# Shaping a nanobody to the strand face of a jacalin-type lectin domain

A protein surface built from β-strands and short loops poses an awkward chemical problem. Polar side chains and exposed backbone lie beside small nonpolar patches, so a binder must cover the patches while compensating the polar groups for the water they lose. The target here is a jacalin-type lectin domain-containing protein from *Sistotremastrum*, and the binder is a 122-residue nanobody. All structures and effects on binding are computed estimates, and none has been tested by experiment.

Target sequence: MPEIHGTLFLDGKNLAGNFQLNPIKTFVFDGSIGTAIIKESIHTPAVLIYENENQLRGVHKFQAVFGHTQVTVTIDDGVKFSGKINKPFGPIITAHGEGRWATYHPAAQTTLTVQESDN

Starting nanobody: QVQLQESGGGSVQAGGSLKLSCAASGRTSSPYNMGWFRQAPGQDREFVATIYWSGYTRYADSVKGRFTISRDNAKNTGYLQMNSLKPEDTAVYYCAAQYLRRGSPRDFTTYWGQGTQVTVSS

Backbone model:
Amino acid sequence: MPEIHGTLFLDGKNLAGNFQLNPIKTFVFDGSIGTAIIKESIHTPAVLIYENENQLRGVHKFQAVFGHTQVTVTIDDGVKFSGKINKPFGPIITAHGEGRWATYHPAAQTTLTVQESDN
Amino acid sequence: QVQLQESGGGSVQAGGSLKLSCAASGRTSSPYNMGWFRQAPGQDREFVATIYWSGYTRYADSVKGRFTISRDNAKNTGYLQMNSLKPEDTAVYYCAAQYLRRGSPRDFTTYWGQGTQVTVSS
């Protein structure tokens, strides 16, 4: 199964993932959980597992499991991403939601630039 | 604030080897992912390989088994070992790094090197 490394985000009801295929092609999943609220914010390294790139498109329903040592998101077509957490949340929590994939890449041009990003 | 400098390009006969380096400088204390791309004259830019901060790697099918990407995080340097080179590998090779700036899934920046020429003669 192919995998892409990235970052899992949770802030309030917003659950998201940023998965960089390479520095010029990034898949972002923007989701919202509807049945549970986690008070802590999460920003943690994550791994996306998929069968083919065509799955990383469109709107999907998902389940999120907030376990003792990791958060796992399972999308309705079998795509999964998970990230470890630094401390347990307490009891295991299952939430459901809906989200959308977006693909980001630089322009399809031949021009390259070096950019500052931290100021 | 991150600058990338490639080195190690040059000319080589088909079947030969080259090792490219990409040194990152500036603000490099945060994790970042690194990759190599190439562009031949008149062609679109092509993905070659990427290495994540974790050490996990991905390759284009055209280079699998011949190229190896690696990194030394203590030196902030990535490498591309290119073996069994073919004339089709002739291109300008660019390194790139992606840095996630904030706690937002869409707030990221990609930095690019200026490129190093690789020429493979038959």

Residues are numbered sequentially along each chain, without an antibody numbering scheme. Substitutions always refer to the binder, and each variant is built on and compared with the running best.

In the starting model, the binder's CDR2 lies against target Glu3, His5, Gln20 and Leu21. Its framework residues Phe37, Phe47 and Trp112 cover the target's Asn22–Ile24 loop. CDR3 reaches from target Pro23 to Phe9 and Tyr104, and its Arg106 forms a salt bridge with target Asp30.

## The strands around target His5, Phe9 and Gln20

The first variant, N33Y with Y56K, ranks lower than the starting design and is discarded. Binder Asn33 originally rests against target Gln20, and binder Tyr56 against target Glu3 and His5. Lysine might seem a good partner for Glu3, but it gives up an aromatic surface, while tyrosine at 33 needs much more room than asparagine. The model cannot place this variant reliably, so neither explanation can be checked.

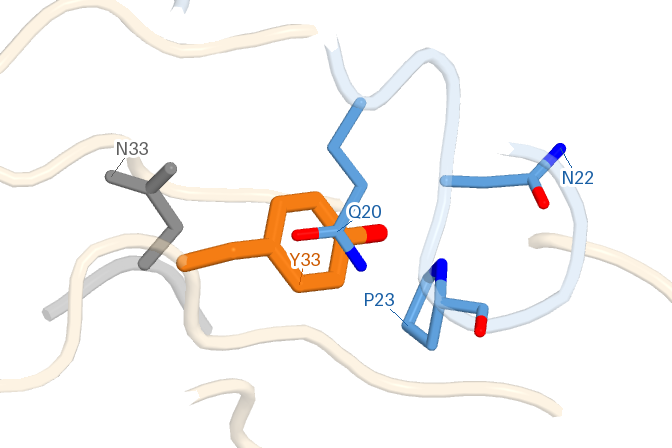
The N33Y site near target Gln20, Asn22 and Pro23, with the old side chain in gray, the new one in orange and target residues in blue. In every panel, a dashed line is a polar contact in that particular model; the text counts only contacts that most of the models share.

Combining Y52H, G103T and P105A gives stronger predicted binding, and this variant becomes the running best. Binder Tyr52 had contacted target His5 and Gln20, with a hydrogen bond to the Gln20 backbone. In a shifted pose, the smaller histidine bonds instead to target Thr7 and the Gly6 backbone. Binder Thr103 reaches target Asp11, whereas glycine only grazed Phe9 and His43. Binder Ala105 keeps proline's contact with target Phe9 and its backbone bond to Asn18, but leaves Ala16. The gain may belong to the new seating as a whole.

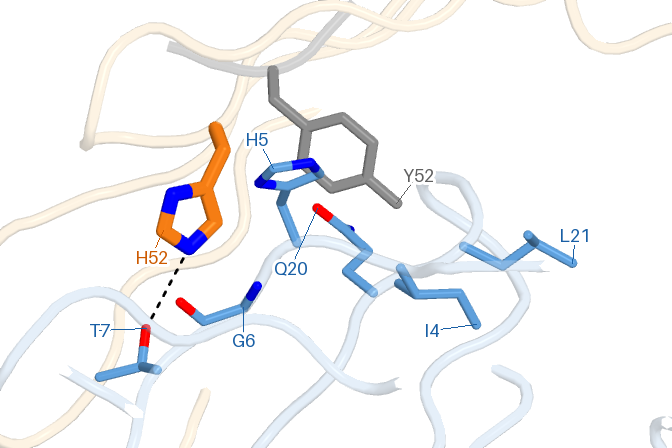
Y52H beside target His5, Gly6, Thr7 and Gln20.

With A105F and Y111L, the complex is predicted to be greatly destabilized, and neither substitution is kept. Binder Ala105 sits against target Phe9 with its backbone bonded to Asn18, while binder Tyr111 has no stable partner in this pose. A phenyl ring at 105 could plausibly crowd that close approach, although no trustworthy pose emerges to confirm it.

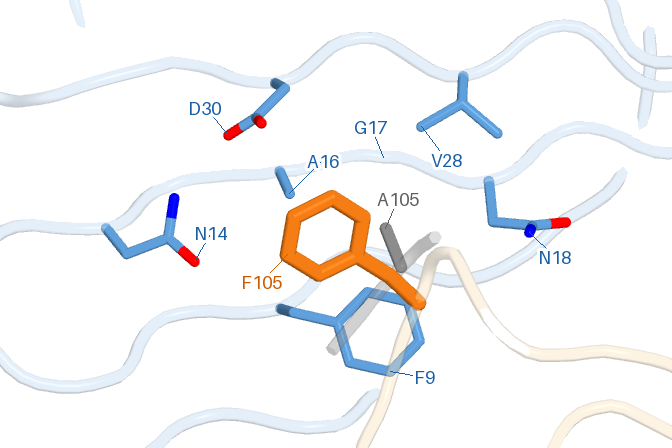
A105F among target Phe9, Ala16, Gly17 and Asn18.

The pair Y32S and Q98L ranks far higher and is carried forward. Binder Tyr32 had no lasting contact, whereas serine hydrogen-bonds to target Gln20. At binder position 98, leucine gives up glutamine's bond to target Thr26 and lies against both Gln20 and Pro23. Binder Asn33 now engages target Gln20 and Asn22, although binder His52 loses its bonds to Gly6 and Thr7. A reasonable inference is that a small polar residue suits the Gln20 amide while leucine suits the nonpolar proline ring.

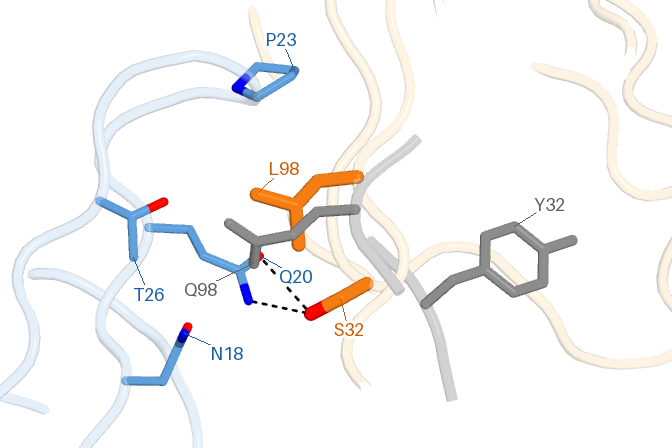
Q98L and Y32S with target Asn18, Gln20, Pro23 and Thr26.

Y56S, R58Y and R101Y together make the nanobody much less likely to bind, by the model, and are set aside. Binder Ser56 gains a hydrogen bond to target His5 but loses tyrosine's contact with Glu3. Binder Tyr58 bonds to the target Glu3 backbone, leaving Leu21, which arginine had both covered and bonded. Binder position 101 remains peripheral, and Asn33 loses a bond to target Gln20. The new hydrogen bonds apparently do not repay what is lost.

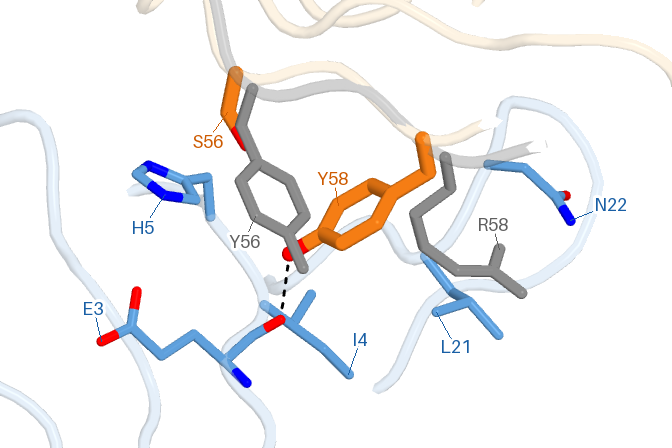
R58Y and Y56S alongside target Glu3, His5 and Leu21.

## CDR3 and the target's C-terminal segment

Predicted binding is weaker with S32G and Y111F, so the running best stands. Glycine lacks the hydroxyl with which binder Ser32 bonds to target Gln20, and binder Asn33 trades a side-chain bond to Gln20 for one from its own backbone. Neither tyrosine nor phenylalanine at binder position 111 holds a steady contact, which makes the disturbance around Gln20 the likelier cause.

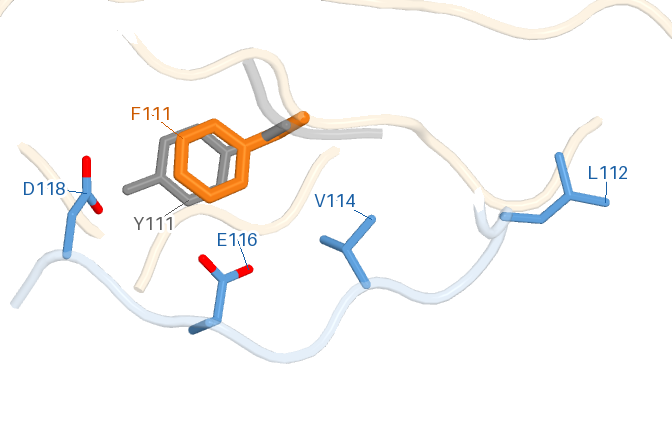
Y111F with target Leu112, Val114, Glu116 and Asp118.

The variant carrying R102L and F108N ranks much worse and is dropped. Binder Arg102 had bonded to target His43, and binder Phe108 had covered target Thr26 and Tyr104. The pose now moves, leaving binder Leu102 against target Glu98 and binder Asn108 only brushing target Arg100. Binder Asn33 and Ser54 also lose contacts. A small amide is probably a poor replacement for a ring on the Thr26–Tyr104 patch, though the loss of arginine may contribute.

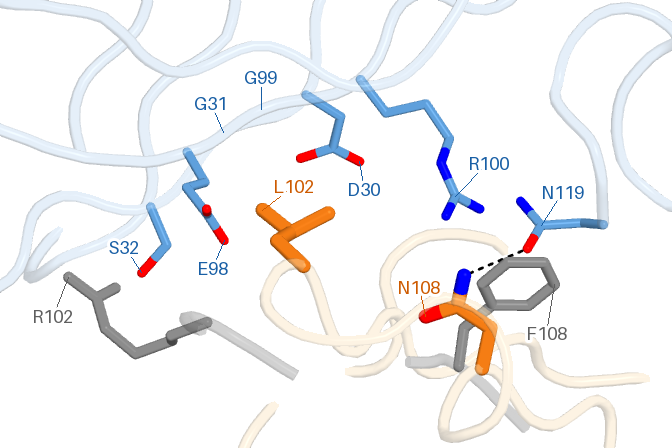
F108N and R102L near target Glu98, Gly99 and Arg100, with the old binder laid onto the new pose.

Introducing W53E and Y111L is predicted to stabilize the complex, and both enter the running best. Binder Glu53 gives up tryptophan's contact with target Pro45 and scarcely reaches Thr7, while binder Arg102 loses its bond to His43. Binder Leu111, however, settles against target Thr111 and Leu112, where tyrosine had no steady hold. Nearby, binder Thr109 meets target Leu112, binder Thr110 meets target Pro106, and binder Trp112 forms a backbone bond with target Gln109. This added surface probably explains the gain. It also suggests that A105F was the liability when Y111L was tried earlier, although the backgrounds differ.

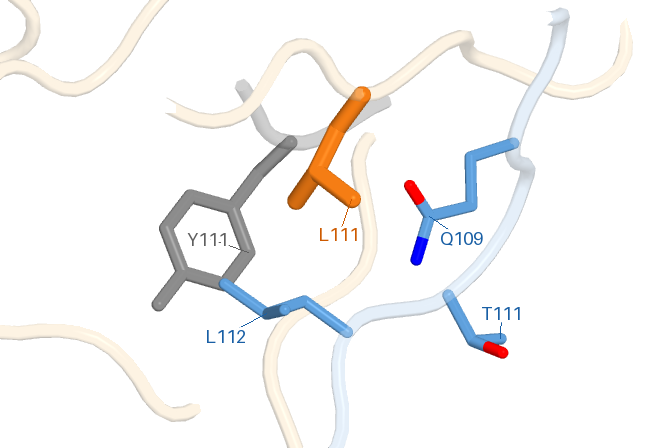
Y111L beside target Gln109, Thr111 and Leu112.

## The surface between target Phe9 and Pro23

T28P, L100K and T110Y yield a variant that ranks lower and is not retained. Proline at binder position 28 removes only a glancing contact with target Glu116. Binder Lys100 keeps leucine's contact with target Phe9 and bonds to His43, but leaves Asn18. Binder Tyr110 spreads over target Ile24 and Pro106–Ala108 and bonds to the Ala108 backbone, surrendering threonine's bond and contact with Pro23. Binder Asn33 also loosens from target Gln20 and Asn22, so the extra coverage seems to come at the expense of the center.

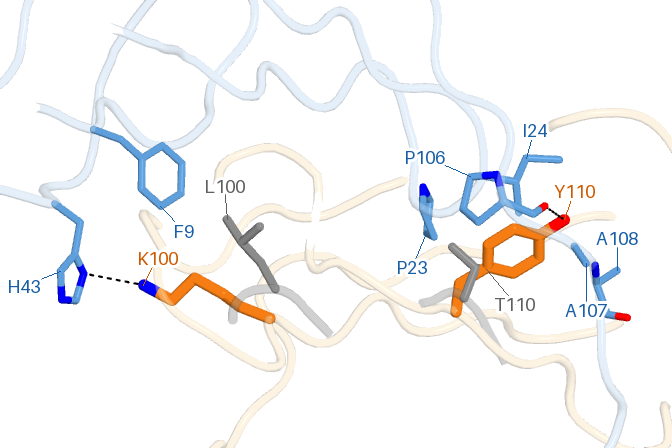
T110Y and L100K with target Phe9, Pro23, Ile24, His43 and Pro106–Ala108.

A variant with S32G, A96V and R102G is less likely to bind, by the model, and the running best is unchanged. Glycine at binder position 32 again forfeits the bond to target Gln20. Binder Val96 touches target Pro23 as alanine did, but binder Phe37 loses that contact, perhaps through crowding. Binder Gly102 has no side chain to replace arginine against target His43, and binder Trp112 loses its backbone bond to target Gln109. Any of these losses could contribute.

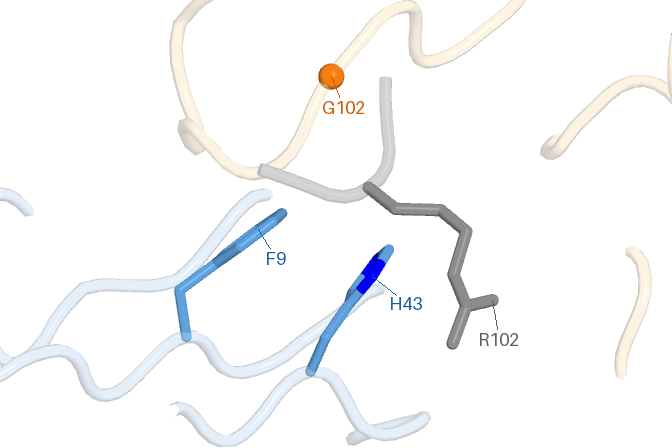
R102G near target Phe9 and His43.

L98W with T110S ranks worse, and both are left behind. Tryptophan keeps leucine's contacts with target Gln20 and Pro23, reaches Asn18 and bonds to Thr26. Yet binder Ser32 and Asn33 both lose bonds to Gln20, which suggests that the bulky ring disturbs its neighbors. Binder Ser110 preserves the bond to the target Pro23 backbone but, lacking threonine's methyl group, no longer packs against that residue.

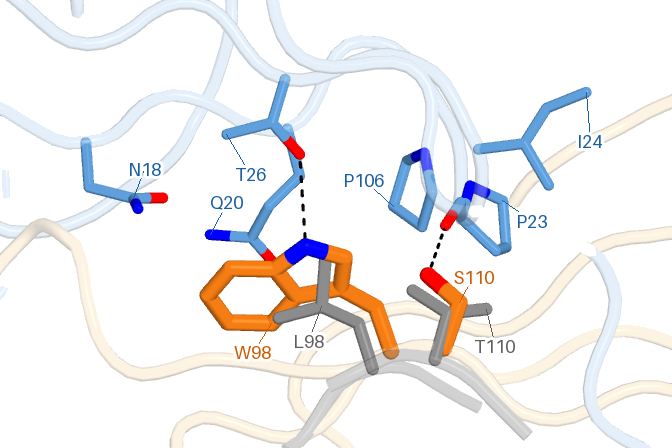
T110S and L98W around target Asn18, Gln20, Pro23, Thr26 and Pro106.

Predicted binding is far weaker for S104G with L111P, which is rejected. Binder position 104 only skims target Phe9 as either serine or glycine. Binder Pro111 touches target Thr110 in place of leucine's partners, Thr111 and Leu112. The pose shifts, adding contacts with target Gly6, Thr7 and Asn18 but weakening the hold of binder Asn33 and Arg102. Glycine loosens a backbone and proline restricts it, so either could reshape CDR3.

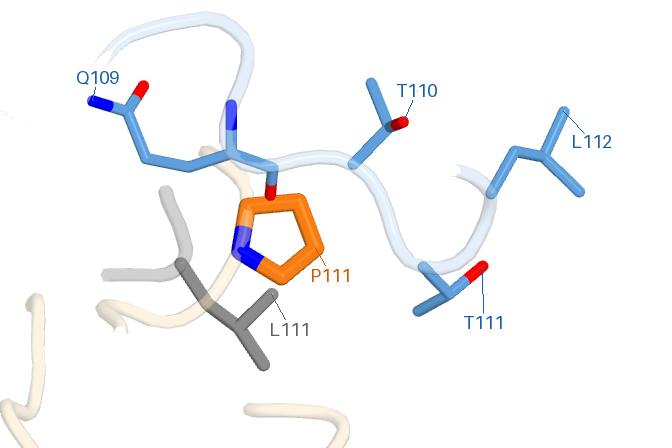
L111P against target Gln109, Thr110, Thr111 and Leu112.

The substitutions L98K and L100H are predicted to destabilize the complex severely and are not adopted. Binder Lys98 retains leucine's contacts and adds bonds to target Thr26 and the Pro23 backbone. Binder His100 touches target Phe9 and Asn18, just as leucine does. These local contacts do not explain so large a fall. The cost of stripping water from a charged amine and a polar ring may, along with contacts lost by binder Asn33, Arg102 and Phe108.

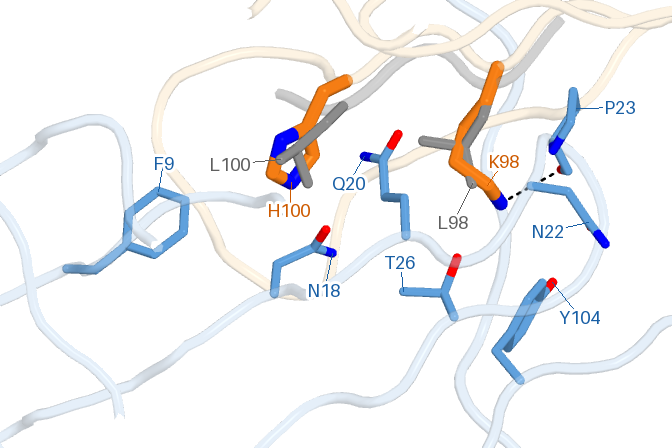
L98K and L100H with target Phe9, Asn18, Gln20, Pro23 and Thr26.

## CDR2 and the flanks of the site

H52F, S54R and F108N together rank far lower, leaving the running best in place. The substitutions remove binder His52 from target His5 and Gly6, the short bond from binder Ser54 to target His5, and the binder ring covering target Thr26 and Tyr104. The model finds no dependable arrangement for the variant. F108N is thus common to two large declines, but each has other possible causes.

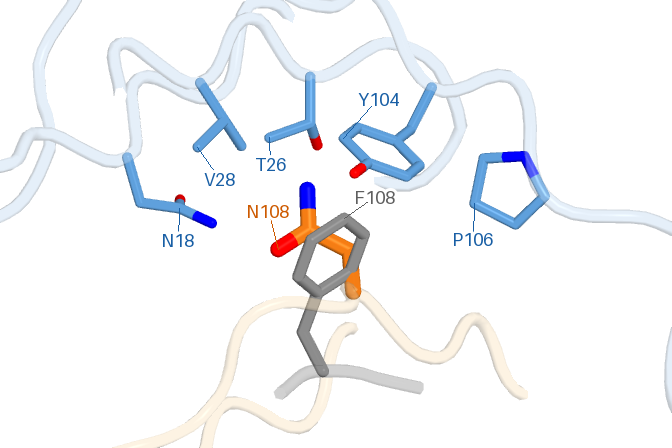
F108N near target Thr26, Val28 and Tyr104, with the variant laid onto the earlier design's pose.

With S32T, R58E and L100F, predicted binding is weaker, and the variant is not kept. Binder Thr32 fails to reproduce serine's bond to target Gln20 despite having a hydroxyl. Binder Arg58 had bonded to the target Glu3 backbone and covered Leu21, whereas glutamate finds no partner and may be repelled by Glu3. Binder Phe100 adds target Thr7 and His43 to leucine's contacts, but binder Arg102 loses His43 and binder Asn33 loses a bond to Gln20.

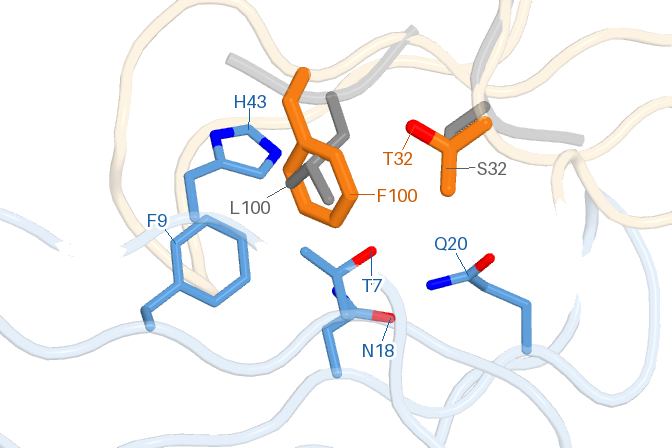
L100F and S32T with target Thr7, Phe9, Asn18, Gln20 and His43.

## The resulting design and what the target favors

The best design overall carries Y32S, Y52H, W53E, Q98L, G103T, P105A and Y111L. It ranks far higher than the start, and its interface is predicted with confidence.

Final nanobody: QVQLQESGGGSVQAGGSLKLSCAASGRTSSPSNMGWFRQAPGQDREFVATIHESGYTRYADSVKGRFTISRDNAKNTGYLQMNSLKPEDTAVYYCAALYLRRTSARDFTTLWGQGTQVTVSS

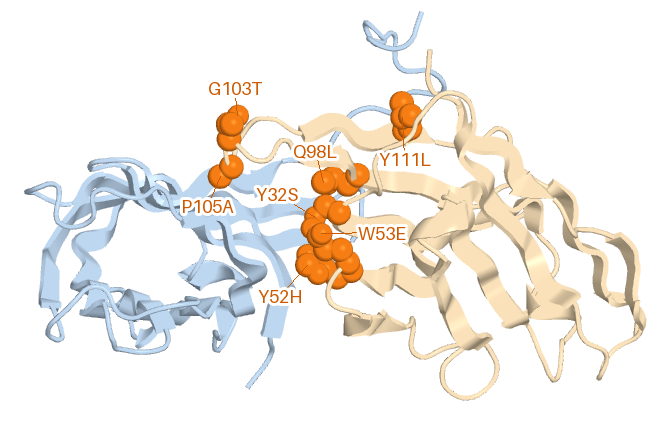
The final complex, with the target in pale blue, the binder in pale orange and side chains that differ from the start as orange spheres.

No substitution is tested alone, so the preferences of individual positions remain inferences. The predictions favor a center built around target Gln20–Ile24. Binder Ser32 and Asn33 supply compact hydrogen-bonding groups for Gln20, while binder Phe37, Ala96, Leu98 and Thr110 enclose Pro23, and binder Phe47 and Trp112 cover Asn22 and Ile24.

On one flank, the favored binder has His52, Ser54, an aromatic Tyr56 and a long, basic Arg58 along target Glu3–Gly6 and Leu21. On the other, it places Leu100 and a small Ala105 against target Phe9 and Asn18, Arg102 against His43, and Phe108 over Thr26 and Tyr104. The salt bridge from binder Arg106 to target Asp30 is present in both the starting and final designs, though never tested by substitution. Leucine at binder position 111 extends the interface to target Thr111 and Leu112.

The predictions disfavor variants with bulky rings at binder positions 33, 98, 105 or 110, charged or polar replacements for Leu98, Leu100 or Phe108, loss of Ser32 or Arg58, or proline at 111. Above all, they favor keeping the hydrogen bonds to target Gln20 over adding contacts elsewhere at their expense.